A phenylalanine on a β-strand of the biotin biosynthesis protein BioC marks this site. On one side of its strand lies a helix bearing several leucines, and on the other the sheet continues through a mixture of aliphatic and polar side chains. None of the binders described here was made or assayed, so the structures and the effects on binding are all predictions.

The target sequence: MQWCGNLSTALRELYRVVRPKGVVAFTTLVQGSLPELHQAWQAVDERPHANRFLPPDEIEQSLNGVHYQHHIQPITLWFDDALSAMRSLKGIGATHLHEGRDPRILTRSQLQRLQLAWPQQQGRYPLTYHLFLGVIARE

The starting design, a 68-residue minibinder: SPPENIVLFATLKDGKLYIKAAVRLYKENGEPVYEIITDYDEAKELEKKYPISEEVMEELLKLIDKIR

The two are predicted to dock like this:
Amino acid sequence: MQWCGNLSTALRELYRVVRPKGVVAFTTLVQGSLPELHQAWQAVDERPHANRFLPPDEIEQSLNGVHYQHHIQPITLWFDDALSAMRSLKGIGATHLHEGRDPRILTRSQLQRLQLAWPQQQGRYPLTYHLFLGVIARE
Amino acid sequence: SPPENIVLFATLKDGKLYIKAAVRLYKENGEPVYEIITDYDEAKELEKKYPISEEVMEELLKLIDKIR
């Protein structure tokens, strides 16, 4: 699978350049990120919206044969409305959105439907990320 | 701030984390690409733009302690 191969290659290169007995630390977004966005989009567009984040198992397969530890850290960011939450997604590449849908272009009607469908808590609009935190020990 | 698809790699030296490299994930022609940024100055510029939060740093330090 292309993701596993590319990530594995990148990690092997970094492993080669770190000194013996050193540590390589890395983070990446994994499956489970942005469930609020996924849910809200179902009310706007009934097409399936697949999460393109790597499953943690694929990352662990890329680490086959190395000594590592990991932790999956959920992080929730809170926004005042759906627009500000959507604007915050500029830093996330289109690889995290189904079929290349561009989050930079929203109609007023789409935004209103997103706002109504967003899983709110106490009037706030959450975006939840699952970060895979990995450390690799170089022997 | 929401994380971008940048993975920061660091080494532990004298109880401090030092950024050694970064990997940028992006799409090129619809395909995912991993770009390795091994220059220290480039990695520091990415850190300024996308800083590792104190909460994430604490968890990384815990993992480093556990593995060593």
């Amino acid at each position: 699978m292309q993701w596993c191969g590319n990530l594995s290659t990148a990690l092997r290169e970094l492993y080669r350049v770190v000194r013996p007995k050193g540590v390589v630390a890395f983070t990446t977004l994994v499956q489970g990120s942005l469930p609020e966005l996924h849910q809200a989009w179902q009310a706007v567009d009934e097409r399936p919206h697949a999460n393109r984040f790597l499953p943690p198992d694929e990352i662990e397969q890329s680490l086959n044969g190395v000594h590592y530890q990991h932790h999956i850290q959920p992080i929730t960011l809170w926004f005042d409305d759906a627009l500000s939450a959507m604007r915050s997604l500029k830093g996330i590449g289109a690889t995290h959105l189904h079929e290349g849908r561009d989050p930079r272009i929203l109609t007023r009607s789409q935004l209103q439907r997103l706002q109504l469908a967003w899983p709110q808590q106490q009037g706030r609009y959450p975006l939840t990320y699952h970060l895979f935190l990995g450390v690799i020990a170089r022997e | 701030s929401p994380p971008e698809n940048i993975v920061l790699f660091a080494t532990l030296k004298d109880g401090k984390l030092y950024i050694k490299a970064a990997v940028r994930l992006y799409k090129e022609n619809g395909e995912p690409v991993y770009e390795i940024i091994t220059d220290y100055d480039e990695a520091k510029e990415l850190e300024k733009k996308y800083p590792i939060s104190e909460e994430v740093m604490e968890e990384l330090l815990k993992l480093i302690d556990k593995i060593r």

In the starting model, the binder's first strand paired with the target's through a backbone hydrogen bond between binder A10 and target A25. Its second and third strands faced the target helix, while its second helix lay across the target sheet. This was the initial working design, and each design was built on and compared with the working design of the moment.

The first design combined F9L and I36L. Binder F9, on the first strand, had rested against target L11, L14 and F26, and binder I36, on the third, against target A10 and E13. The pair was predicted to be harmless. Neither leucine held a steady contact, but the binder shifted and its L8 made a backbone hydrogen bond with target A25, which may have offset the lost packing. With no net gain, the edits were not kept.

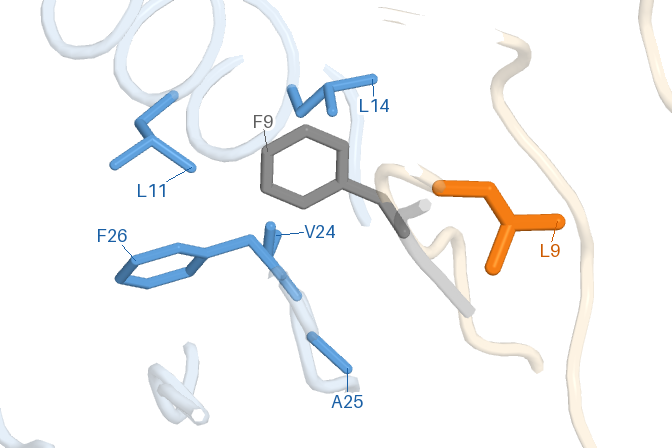
F9L beside target L11, L14 and F26, with the old side chain in gray, the new one in orange and target residues in blue. Each close-up shows one of several predicted models, with close polar atoms joined by dashes; the text counts only contacts that most of the models share.

E4Y replaced a glutamate in the binder's N-terminal loop that had no lasting contact with the target. The modelled interface was about as good as before. The tyrosine found no partner either. A shifted pose brought hydrogen bonds from binder L8 to target A25 and from binder E55 to target Q73, but these gave no evident advantage, and the working design stood.

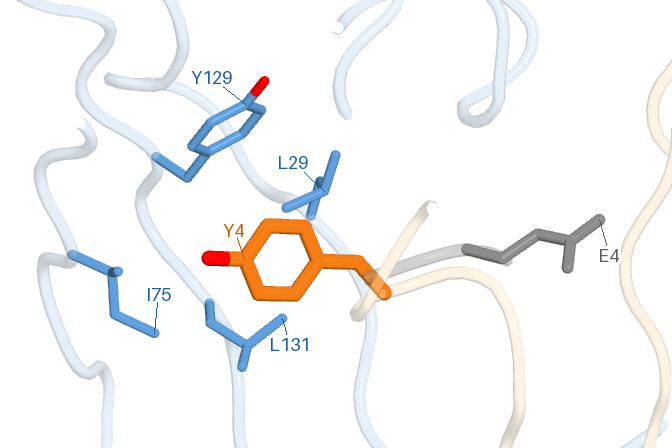
E4Y with target L29, I75, Y129 and L131, the old binder superimposed on the new pose.

Next came P3L with A21I. Binder P3, in the same loop, had grazed target I92, and binder A21, on the second strand, had grazed target L14. This design was expected to be neither a stronger nor a weaker binder, and it was set aside. It adopted a different pose, with L3 against target V17 and I21 making no steady contact, so it seems to have traded one arrangement for a comparable one.

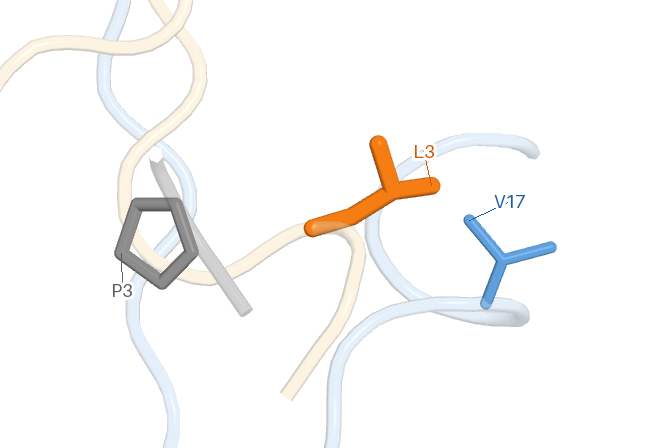
P3L and target V17, with the old binder overlaid on the new pose.

P2Y put an aromatic ring in place of a loop proline that had no stable hold on the target. The modelled interface neither improved nor deteriorated. The pose shifted and the tyrosine only brushed target R52, probably too little contact to matter, and the edit was dropped.

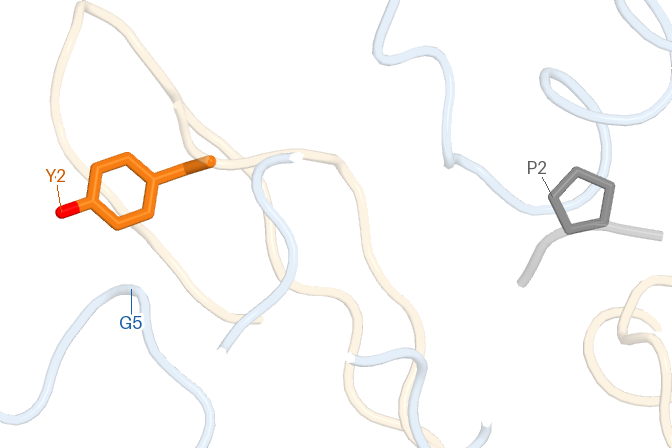
P2Y and target G5, with the old binder superimposed on the new pose.

I67V shortened a side chain near the end of the binder's second helix, where isoleucine had lain against target H67, Y68, Q69, V135, I136 and A137. The edit was predicted to be harmless. Valine lost target H67 and I136 but held the rest, suggesting that a smaller β-branched hydrophobe covered the essential part of this patch. The working design retained isoleucine.

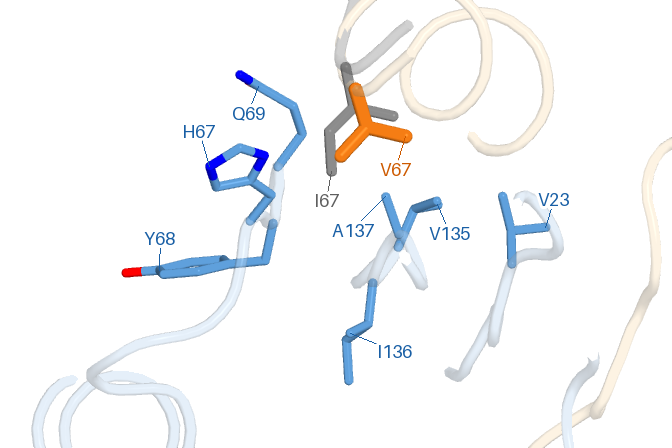
I67V among target H67, Y68, Q69, V135, I136 and A137.

Another design paired S1F with A21I. The binder's terminal serine had made no regular contact, and its A21 had only just reached target L14. Predicted binding stayed about level. The pose was different, yet neither new side chain settled on the target, so the added hydrophobic surface apparently went unused. Neither edit was carried forward.

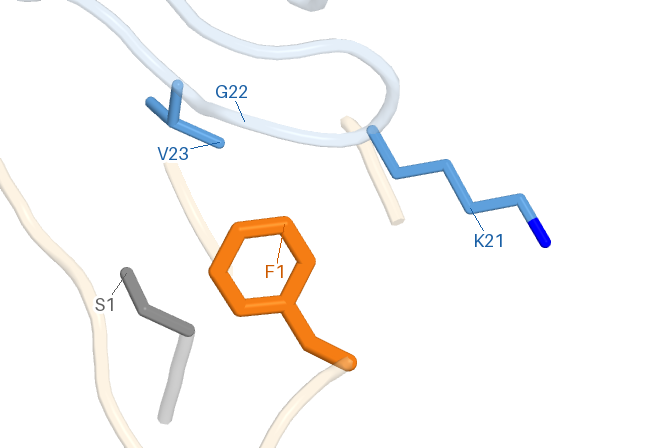
S1F with target K21, G22 and V23, the old binder overlaid on the new pose.

V7Q and I67Q introduced glutamine at two separate places. Binder V7, just before the first strand, had touched target F26 and T28, while binder I67 had covered the patch around target V135 and A137. The modelled interface deteriorated, and the design was discarded. No reliable pose emerged from which to read new contacts. Burying polar amides against largely nonpolar surfaces was a plausible cost, though it could not be assigned to either edit.

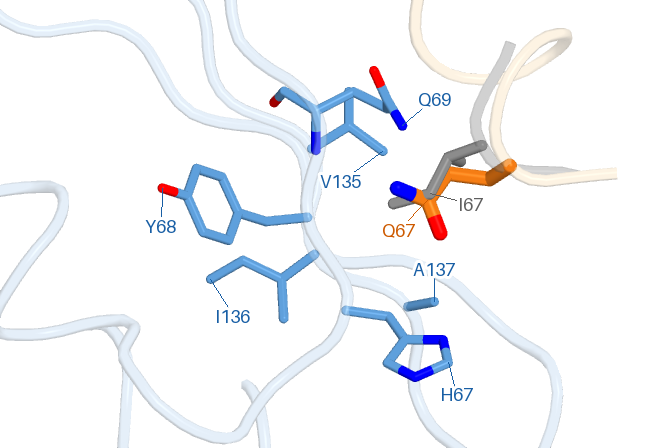
I67Q with target H67, Y68, Q69, V135, I136 and A137.

I6L was then combined with I67Y. Binder I6, in the N-terminal loop, had made only glancing contact with target T27, whereas binder I67 had sat against target H67 to Q69 and V135 to A137. This design was expected to be a much weaker binder and was not kept. It could not be placed on the target with confidence. Since valine had been tolerated at binder position 67, the tyrosine may have been too large, although I6L could have contributed.

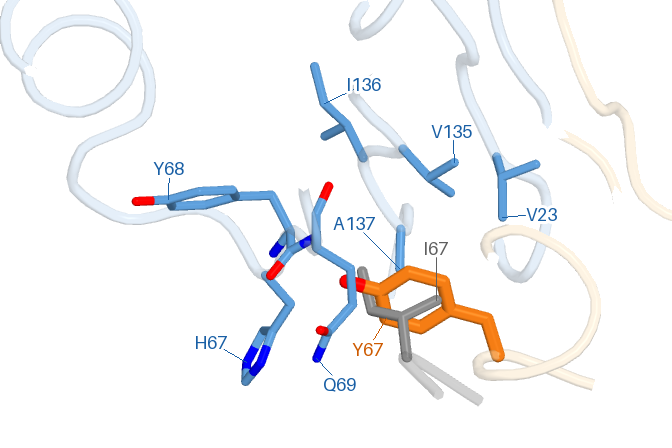
I67Y with target V23, H67, Q69, V135 and A137.

L63W changed a single residue of the binder's second helix, a leucine that had nestled among target Q69, H70, H71, L133 and V135. It was predicted to be very harmful. The model gave no trustworthy pose, but the likely reason was steric: an indole could hardly occupy a leucine-sized space without lifting the helix off the sheet. Leucine stayed.

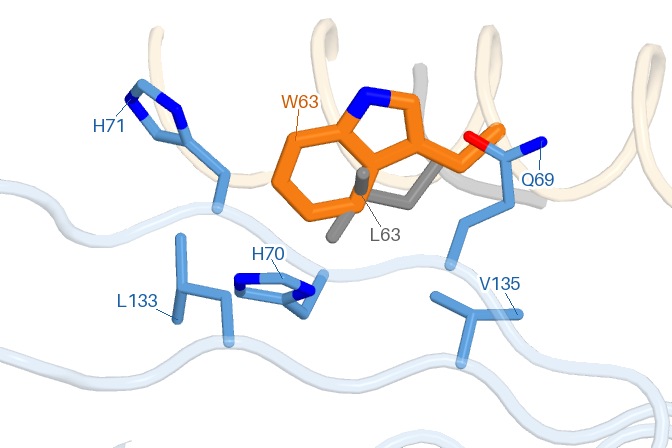
L63W among target Q69, H70, H71, L133 and V135.

P2S was tried together with I67V, replacing the binder's unengaged proline and the isoleucine on the target's V135 patch. The modelled interface held at about the same quality. Serine skimmed target H96, and valine kept all the isoleucine's partners except target I136, again consistent with a patch that accepts a compact hydrophobe. The working design was still the starting sequence.

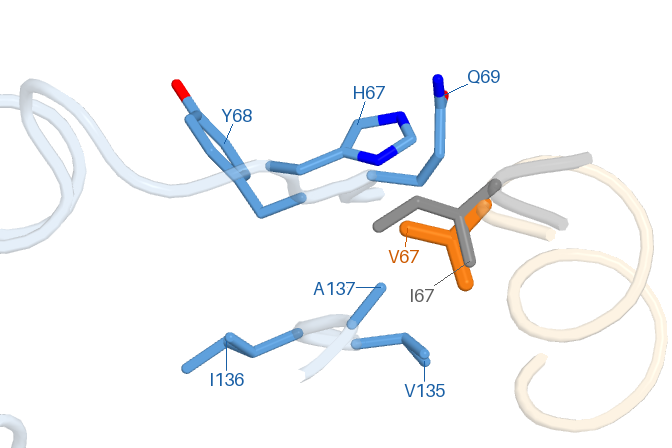
I67V against target H67, Y68, Q69, V135, I136 and A137.

F9M exchanged the binder ring that had lain against target L11, L14 and F26 for a flexible side chain. This was predicted to be harmless, though it was not adopted. In a shifted pose, methionine reached target V17 and V18, and binder I6 and L8 made backbone hydrogen bonds to target T27 and A25, respectively. As with leucine at this position, the strand seemed able to accommodate another nonpolar residue by moving.

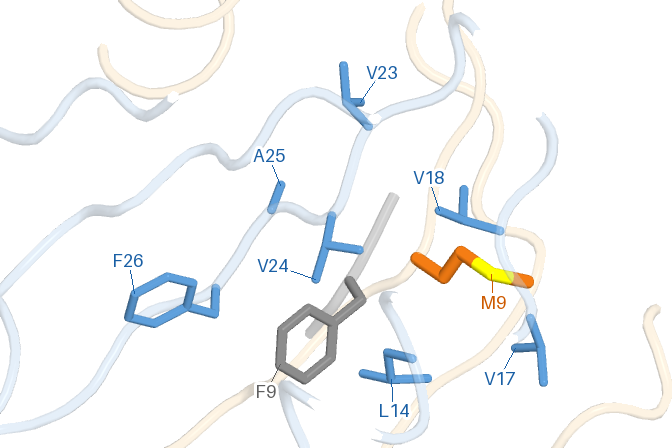
F9M with target L14, V17, V18 and F26.

P2L and E4D both altered N-terminal loop residues that had lacked a steady partner. The design was expected to bind about as well as the working design, which remained in place. Binder L2 now leaned on target T27, and binder D4 lightly touched target L29 and F53. Contacts from a presumably mobile terminus may have been worth little.

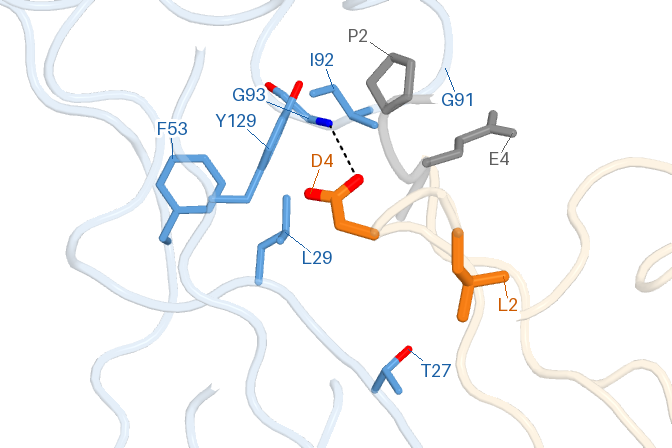
E4D and P2L with target T27, L29, F53 and I92.

V7P and A10Y lay along the binder segment that ran beside the target strand. Binder V7 had contacted target F26 and T28, and binder A10 had offered only its backbone hydrogen bond to target A25. The modelled interface improved greatly, and this became the working design. Proline sat against target L7 and T28, tyrosine kept the hydrogen bond while also packing against target A25, and binder N5 gained contact with target L29. Proline may have stiffened the entry into the strand while tyrosine added buried surface, but their shares could not be separated.

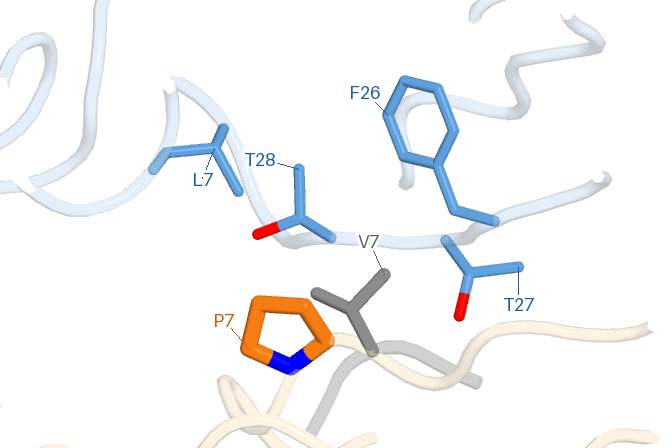
V7P beside target L7, F26, T27 and T28.

E4Y was tried on this new background, where binder E4 lay against target G91 and I92 and hydrogen-bonded to the I92 backbone. The edit was again predicted to be harmless. Tyrosine merely brushed target L29 and I92; elsewhere, binder L60 gained target T27 and binder E59 lost target H71. The glutamate's contacts thus appeared dispensable, but the swap offered nothing and was left out.

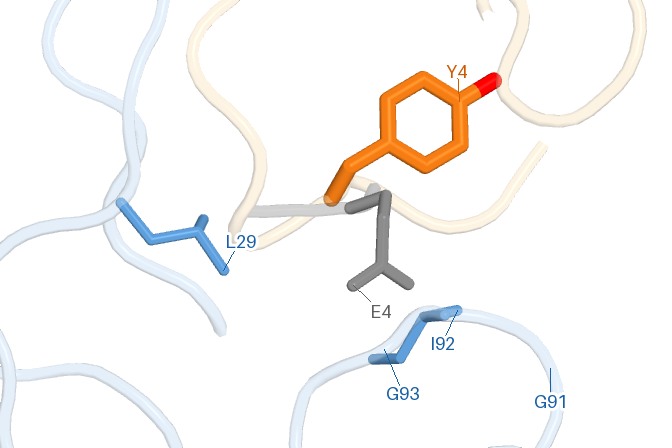
E4Y near target L29, G91, I92 and G93.

V33K placed a lysine on the binder's third strand, where valine had made no consistent contact with the target. It was predicted to be helpful and joined V7P and A10Y in the working design. Binder K33 formed a hydrogen bond to target N6 through its backbone, so the contacts gave no direct role to the new charge. Binder V23, K49 and Y50 gained contacts with target A10, G91 and L29, respectively, while binder P2 and P3 lost theirs with target L77, L29 and Y129. The benefit may have come from this broader resettling.

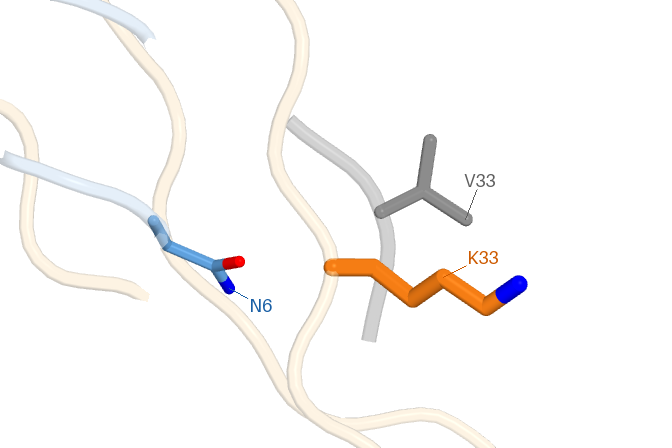
V33K and target N6.

F9D was combined with I52V. In the working design, binder F9 was surrounded by target L11, L14, V24 and F26, and binder I52, in the loop before the second helix, touched target T27. The modelled interface deteriorated sharply, and both edits were rejected. Aspartate only skirted target L14, V24 and A25, valine had no steady contact, and the shifted pose pulled binder P7 off target L7 and T28. Leucine and methionine had been tolerated at binder position 9 on the earlier background, which points to the cost of a charge in a hydrophobic cleft, although I52V may have added to it.

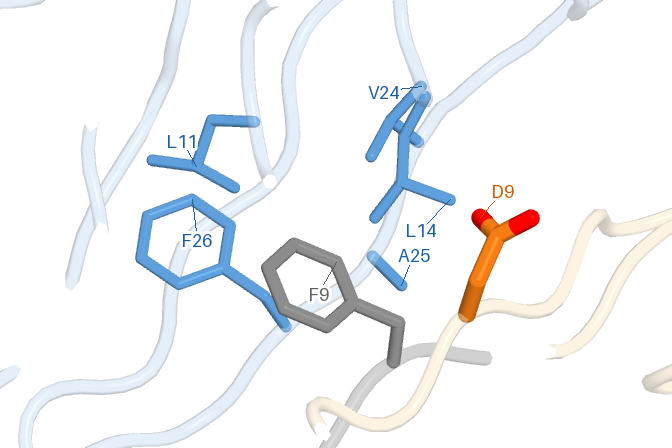
F9D with target L11, L14, V24, A25 and F26.

L60Y and L63V enlarged one residue of the binder's second helix and trimmed another a turn away. L60 had rested on target A25 and L133, and L63 among target Q69, H70, H71, L133 and V135. The result was expected to be a weaker binder, so the working design was unchanged. Tyrosine spread over more of the sheet and hydrogen-bonded to the backbone of target F26 and T27, but valine lost target H71 and L133. Binder E55, E59 and I64 also lost contacts with target Q73, L133 and V23, respectively. The tyrosine's local gains apparently did not make up for a poorer seating of the helix, for which either edit could have been responsible.

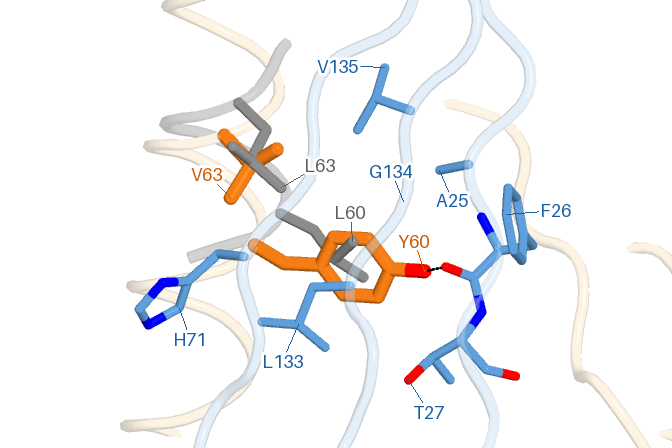
L60Y and L63V with target A25, F26, T27, H71, L133 and V135.

The best design overall carried V7P, A10Y and V33K. Its interface was modelled with confidence, and it was expected to be a much stronger binder than the start.

Its sequence: SPPENIPLFYTLKDGKLYIKAAVRLYKENGEPKYEIITDYDEAKELEKKYPISEEVMEELLKLIDKIR

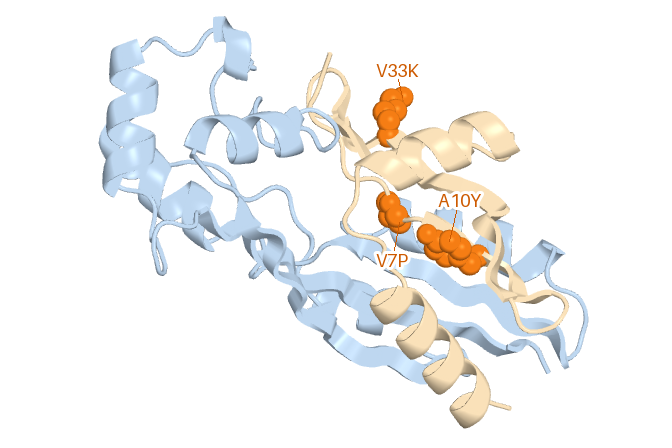
The whole final complex, with the target in pale blue, the binder in pale orange and the side chains that differ from the start as orange spheres.

Against this target, the predictions favored a binder that paired a strand with the backbone of target A25 and T27 and packed hydrophobic side chains on both sides of it. Along that binder segment, they favored proline at position 7 together with tyrosine at 10, and a nonpolar residue at 9, where phenylalanine faced target L11, L14, V24 and F26. Binder Y34 and I36 covered the target helix around E13, and lysine was preferred to valine at binder position 33. On the sheet around target L133 and V135, the favored binder helix presented moderately sized aliphatic residues: leucine at 60 and 63, isoleucine at 64, and isoleucine or valine at 67.

Edits to the binder's first four residues made little predicted difference. The clearest thing to avoid was tryptophan at binder position 63. With less certainty, because each came in a pair of edits, the predictions also argued against aspartate at 9, glutamine at 7 or 67, tyrosine at 67, and enlarging position 60 while shrinking 63.